The target is the ribonuclease inhibitor from Atopostipes.

Target sequence: MKIMVIDGDFMVTKDLMYAHLNRVFSFPKYFGSNLDALWDVLNESSEPTVVEFTHVNAVIEHLGKYGEKLVSIFHQLDEENEFYTVNFYPGEIKANK

Starting binder, a nanobody numbered sequentially along its chain: QVQLQESGGGLVQAGGSLRLSCAASGSIFDINAMGWYRQAPGKQRELVAAIMSKGATSYANSVKGRFTISRDNAANTVYLQMNSLKPEDTAVYYCNVVARRRYELAPEYWGQGTQVTVSS

Predicted starting complex, target first:
Amino acid sequence: MKIMVIDGDFMVTKDLMYAHLNRVFSFPKYFGSNLDALWDVLNESSEPTVVEFTHVNAVIEHLGKYGEKLVSIFHQLDEENEFYTVNFYPGEIKANK
Amino acid sequence: QVQLQESGGGLVQAGGSLRLSCAASGSIFDINAMGWYRQAPGKQRELVAAIMSKGATSYANSVKGRFTISRDNAANTVYLQMNSLKPEDTAVYYCNVVARRRYELAPEYWGQGTQVTVSS
């Protein structure tokens, strides 16, 4: 199973958000760096994936409504794609033991 | 905090069947995913089968149609039914659990492994 940690603290601009997501998910070269393209590439695989979305409040602070749309995409992914489970952490979290 | 107890491994003839079980105990909470990995001598550990909390299953191509993963949510137990076993299935089989926590990243737990040996 893949375990993917994405961090809203790194999502300071749209470009930095996509760079961070691409680094974590290793998107294909044809990735267009927009939300529709993001939805499509996330749904291309049926490999079992757990996503840990940390500092969710930070992405909203950085990107406003665009950040809200990103969060909604991951909520939709969790609800509609049975090969994904997404956990959302608004702010500070404890380290695993 | 979470302990995995594996059972059901052993020696079996080619074409035979085994059923592996893995029960999770300790600080019981939600589960994101459960699965089985295997490692043969000199090879990398590989994912054999996984089951997501929502019920989706995934299998390695080499075991599709022969192996079936299932879980008992009430008992936090995952099973691997292995049919039509081949010598190539010989490996140590490891249970894996990706737990769900409220205030920390999802911890990953591993069993100690159980030997499956398939003779020709």

Every structure and binding outcome here is predicted from a model of the interface, not measured.

## Variant 1

Q: Would mutating the binder's M to H at position 52, Y to G at 103 and L to P at 105 strengthen its grip on the target?

A: No, the predicted grip weakens, so the starting design remains the template, the best design so far. Its M52, in CDR2, rests against target P48 and F83. In CDR3, Y103 shares a backbone hydrogen bond with target K94, and L105 lies against target E52 and I93. The variant has no reliably modelled position, and no single mutation can be blamed.

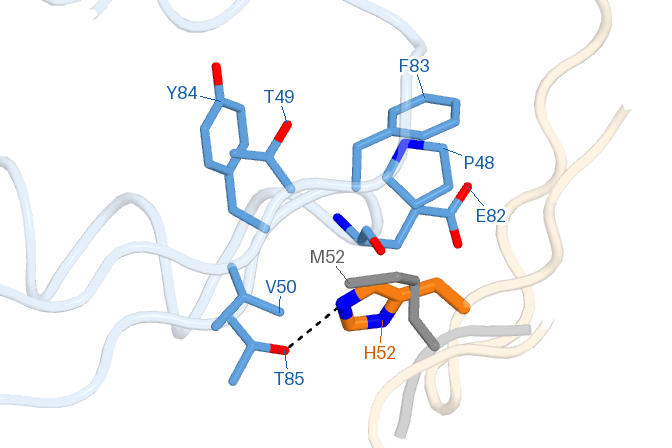
M to H at position 52 near target P48 and F83, with the old side chain gray, the new one orange and the target's residues blue. Throughout, dashed lines are the polar contacts of just the one model drawn; only those that persist from model to model count as bonds in the text.

## Variant 2

Q: Rate M to A at position 52: helps, hurts or neutral?

A: Hurts, by prediction. The new contacts are uncertain, but alanine is probably too short to cover target P48 and F83 as the long, nonpolar methionine does.

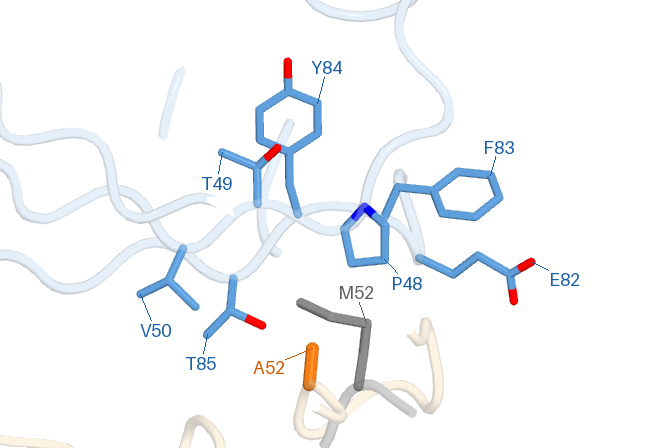
M to A at position 52, with target P48, F83 and Y84.

## Variant 3

Q: Does A to R at position 106 give the target a stronger partner than the template?

A: No, a weaker one is predicted. Binder A106, in CDR3, hydrogen-bonds through its backbone to target E52. Arginine might seem a match for that acid, yet no dependable complex emerges. Its bulk may keep the backbone from approaching.

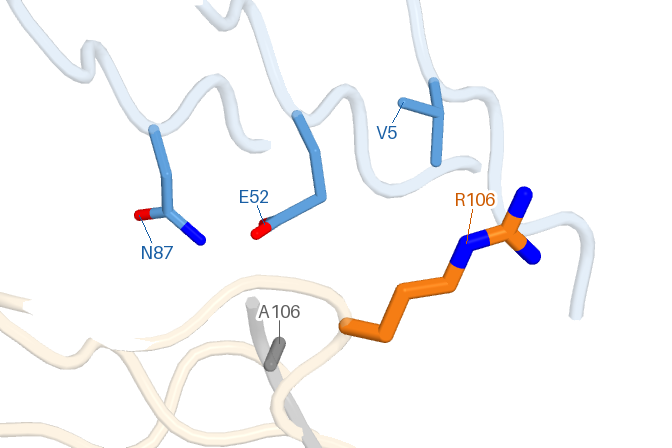
A to R at position 106, with target V5, E52 and N87.

## Variant 4

Q: Does N to Y at position 32 enhance binding?

A: No, it reduces predicted binding. Binder N32, in CDR1, sits against target V50 and T85. A large ring may fit poorly there, though the variant's placement is too uncertain to show it.

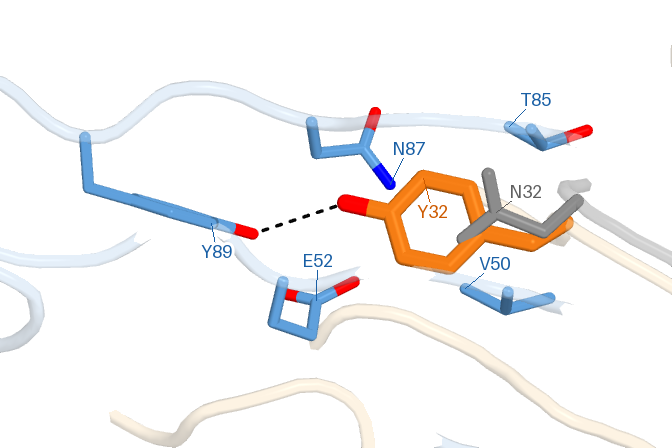
N to Y at position 32, with target V50, T85 and N87.

## Variant 5

Q: Would a variant with M to R at position 52 and Y to F at 103 bind less well than the template?

A: Yes, it is expected to bind less well, and its docking is unresolved. Phenylalanine could in principle keep the backbone bond to target K94. The likelier problem is a charge replacing methionine beside the target's nonpolar P48 and F83.

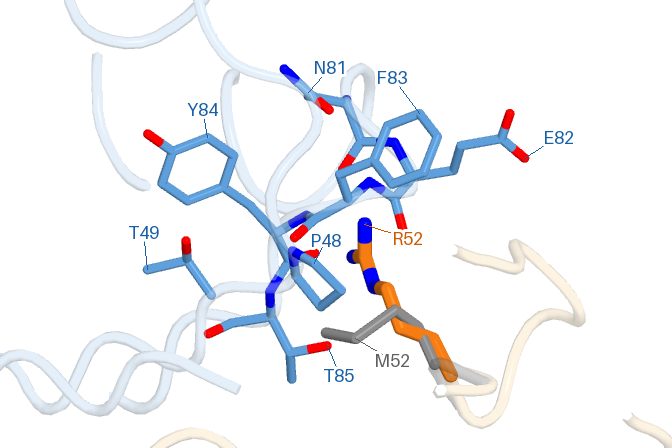
M to R at position 52, laid onto the earlier design's pose near target P48 and F83.

## Variant 6

Q: Would Y to D at position 103 strengthen the binder's grip?

A: No, predicted binding stays roughly where it was, and the template is kept. Aspartate only grazes target K94 and A95, and the backbone bond to K94 disappears. Binder E104 and L105 also lose backbone bonds, while L105 gains packing against target T54, and binder A106 against target E52. These changes may offset each other.

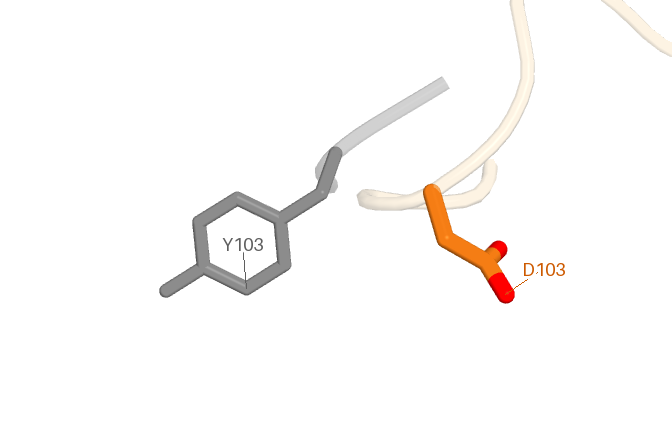
Y to D at position 103, with the old binder laid onto the new pose and no target residue near enough to draw.

## Variant 7

Q: Rate K to R at position 54, Y to A at 103 and L to Y at 105: helps, hurts or neutral?

A: Hurts, in the prediction. In the template, K54 of CDR2 forms a salt bridge with target D78, Y103 bonds to target K94, and L105 meets target E52 and I93. With no trustworthy structure for the variant, the contacts cannot identify the cause.

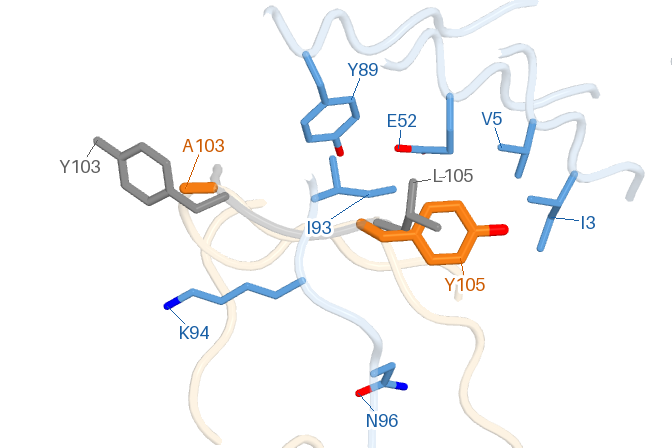
L to Y at position 105 and Y to A at 103, with target E52, I93 and K94.

## Variant 8

Q: Do N to Q at position 32 and Y to G at 103 give the target a stronger partner?

A: No, an equivalent one is predicted, so neither is carried forward. Binder Q32 leaves target V50, stays against T85 and hydrogen-bonds to N87. Binder G103 makes no lasting contact, again suggesting that the tyrosine is dispensable.

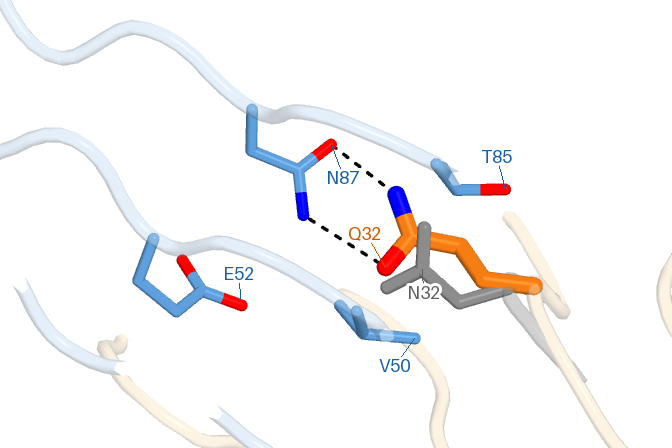
N to Q at position 32, with target V50, T85 and N87.

## Variant 9

Q: Does P to R at position 107 enhance binding?

A: Yes, predicted binding improves, and this becomes the template. The CDR3 proline only brushes target N96, and arginine only brushes target I3. Elsewhere, binder R100 gains packing against target N87, while binder L105 loses its backbone bond to target N96. Direct contacts do not explain the gain; removing a rigid proline may let the loop settle differently.

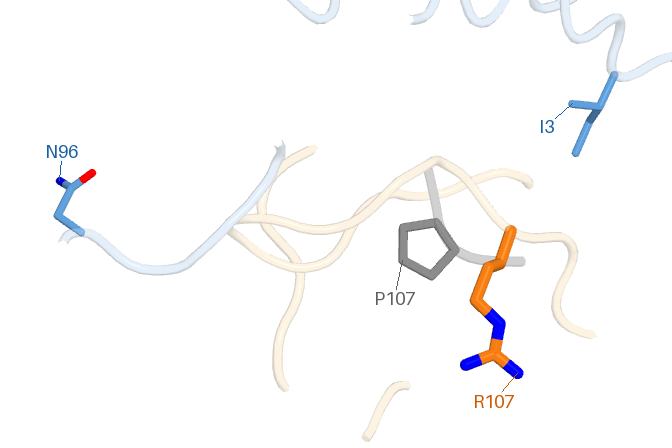
P to R at position 107, with target I3 and N96.

## Variant 10

Q: Would a variant with V to I at position 98 bind less well than the template?

A: No, it is predicted to bind far better and becomes the template. Both side chains at this CDR3 position touch the target's hydrophobic M1, I3 and V50. Isoleucine keeps valine's branching and adds one carbon, which probably fills the patch more snugly. Binder M52 also gains contact with target Y84.

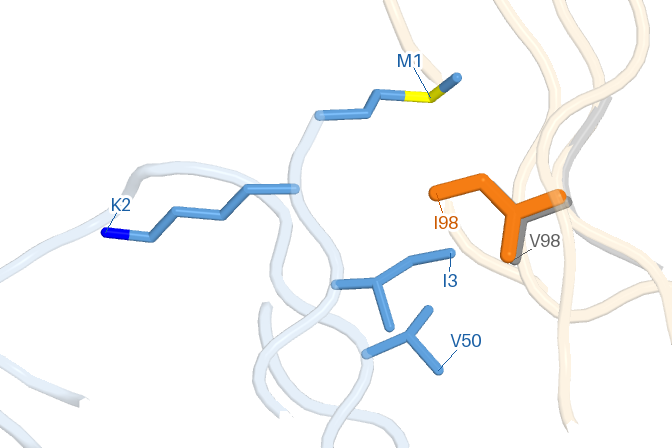
V to I at position 98, with target M1, K2, I3 and V50.

## Variant 11

Q: Would N to F at position 32, M to V at 52 and L to S at 105 strengthen the grip?

A: No, the modelled grip is far weaker. Binder F32 still touches target V50 and T85 but cannot make the hydrogen bond to N87 that asparagine has in this template. Binder V52 keeps target P48 but loses F83 and Y84. Binder S105 trades target E52, T54 and Y89 for I93, and binder R100 loses its bond to Y89. Any of these losses could contribute.

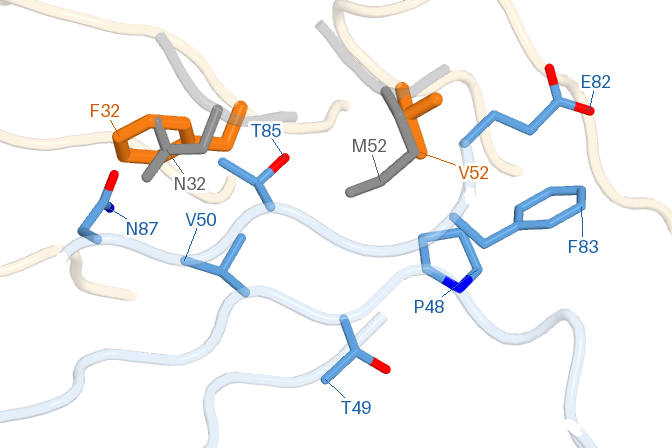
M to V at position 52 and N to F at 32, with target P48, V50, F83 and N87.

## Variant 12

Q: Rate N to R at position 32, N to E at 96 and A to T at 106: helps, hurts or neutral?

A: Hurts, by a large predicted margin, despite new polar contacts. Binder R32 forms a salt bridge with target E52 and bonds to N87 and Y89. In CDR3, E96 adds a bond to the backbone of target M1, and T106 bonds to target E52 in place of alanine's backbone bond. However, binder M52 loses target F83 and Y84. Lost packing and the cost of stripping water from charged groups may outweigh the additions.

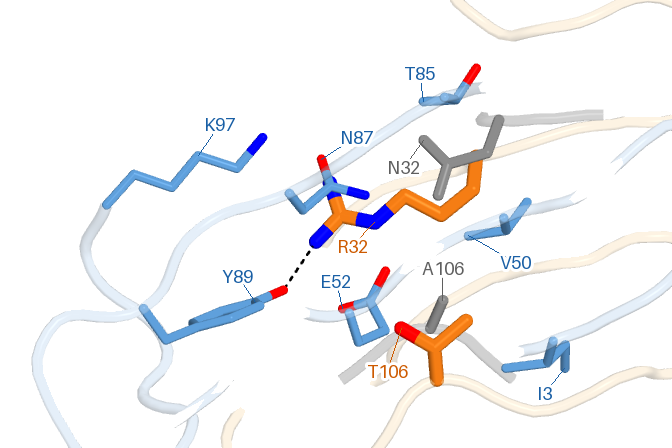
N to R at position 32 and A to T at 106, with target E52, N87 and Y89.

## Variant 13

Q: Do A to G at position 56, T to A at 57 and S to R at 58 give the target a stronger partner?

A: Yes, a stronger one is predicted, and all three CDR2 mutations enter the template. Where serine touches only target P48, arginine also lies along E47 and hydrogen-bonds to S46. Binder position 56 loosens from target E82 and F83, position 57 still just skims F83, and M52 picks up target E82. Arginine's reach may help, but its share is not isolated.

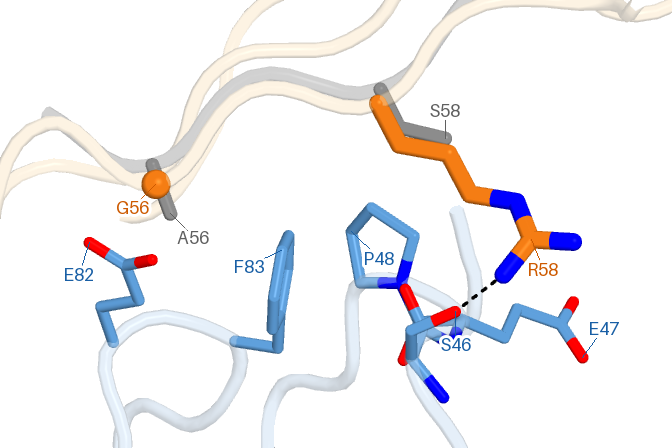
S to R at position 58 and A to G at 56, with target S46, E47, P48, E82 and F83.

## Variant 14

Q: Does K to R at position 54 enhance binding?

A: No, predicted binding is essentially unaltered, so lysine stays. Both residues form a salt bridge with target D78 and bond to its backbone, suggesting that either long, positive side chain serves.

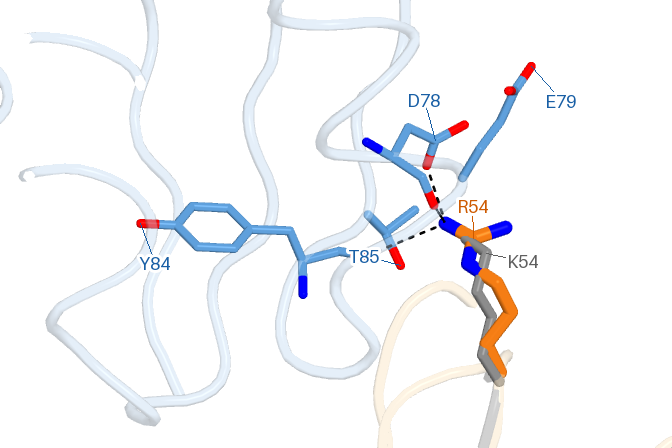
K to R at position 54, with target D78, Y84 and T85.

## Variant 15

Q: Would a variant with R to Q at position 100 bind less well than the template?

A: Yes, far less well, by prediction. Binder R100, in CDR3, hydrogen-bonds to target N87 and Y89 and rests against N87. Glutamine keeps only the Y89 bond, and binder A106 loses its packing against target E52. Arginine's length and multiple donors appear to let it span both partners.

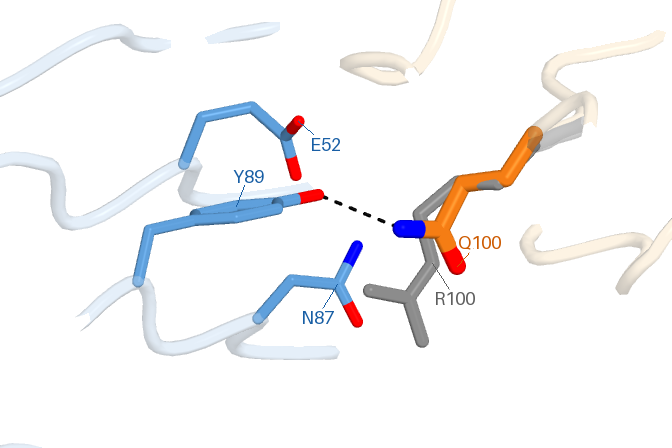
R to Q at position 100, with target E52, N87 and Y89.

## Variant 16

Q: Would R to Y at position 58 strengthen the grip?

A: No, computed binding stays about level, and arginine is kept. Tyrosine holds target P48 but gives up S46 and E47. In possible compensation, binder K54 gains bonds to target Y84 and T85, and the binder's framework L47 reaches target M1.

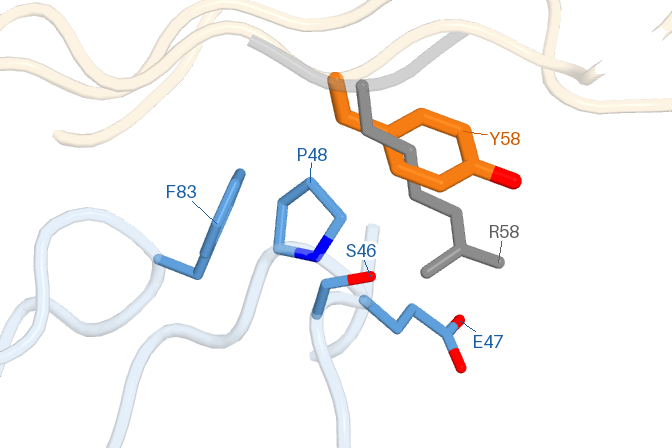
R to Y at position 58, with target S46, E47 and P48.

## Variant 17

Q: Rate N to S at position 96 and E to Q at 108: helps, hurts or neutral?

A: Helps, in the prediction, and both CDR3 mutations join the template. Serine touches target M1 more lightly than asparagine, while position 108 stays at the fringe of target M1 and I3. Binder K54 regains its bond to the backbone of target Y84, and binder A33 loses target M1. These shifts do not clearly explain the gain.

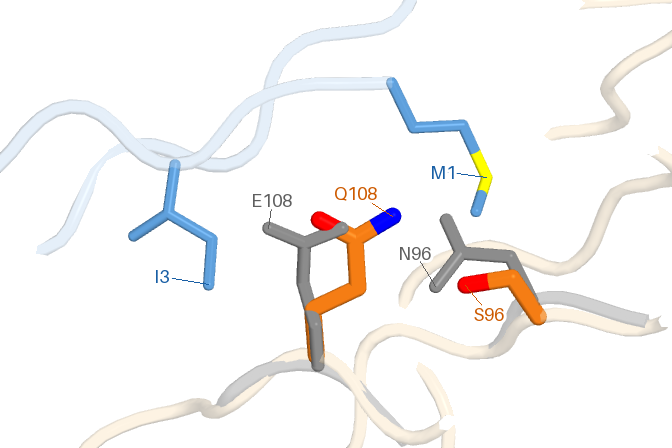
E to Q at position 108 and N to S at 96, with target M1 and I3.

## What the predictions favor

The best design is variant 17, predicted to bind far better than the start. It carries G56, A57, R58, S96, I98, R107 and Q108.

Final sequence: QVQLQESGGGLVQAGGSLRLSCAASGSIFDINAMGWYRQAPGKQRELVAAIMSKGGARYANSVKGRFTISRDNAANTVYLQMNSLKPEDTAVYYCSVIARRRYELARQYWGQGTQVTVSS

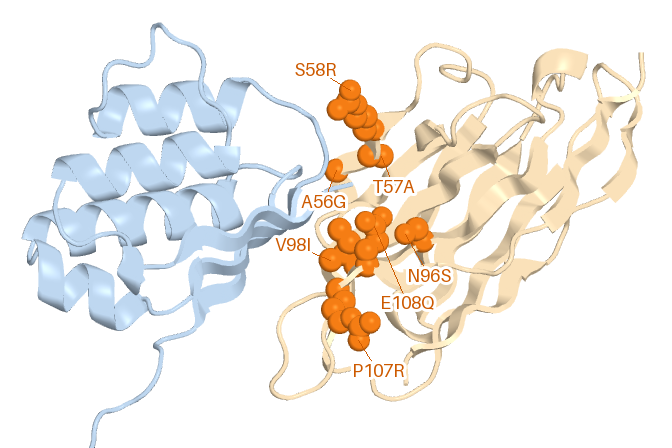
The final complex, with the target pale blue, the binder pale orange and side chains that differ from the start as orange spheres.

The predictions favor nonpolar side chains on two patches: binder I98 against target M1, I3 and V50, and binder M52 against target P48, F83 and Y84. Around them, they favor arginine at binder position 100 to span target N87 and Y89, and lysine or arginine at 54 to pair with target D78.

Binder position 58 accepts arginine or tyrosine over target P48, and an amide suits position 32, near target N87. The binder also keeps L105 against target E52, T54 and Y89, a small A106 whose backbone reaches target E52, and the untested framework Y37 bonded to target M1. Binder position 103 appears tolerant, and 107 does better with arginine than proline.

The predictions argue against shortening the binder's M52, exchanging R100 for glutamine, or placing an aromatic ring at 32 or arginine at 106. Every variant replacing L105 also fares worse, though none changes it alone. Extra polar contacts appear to be a poor trade when they cost the packing around M52.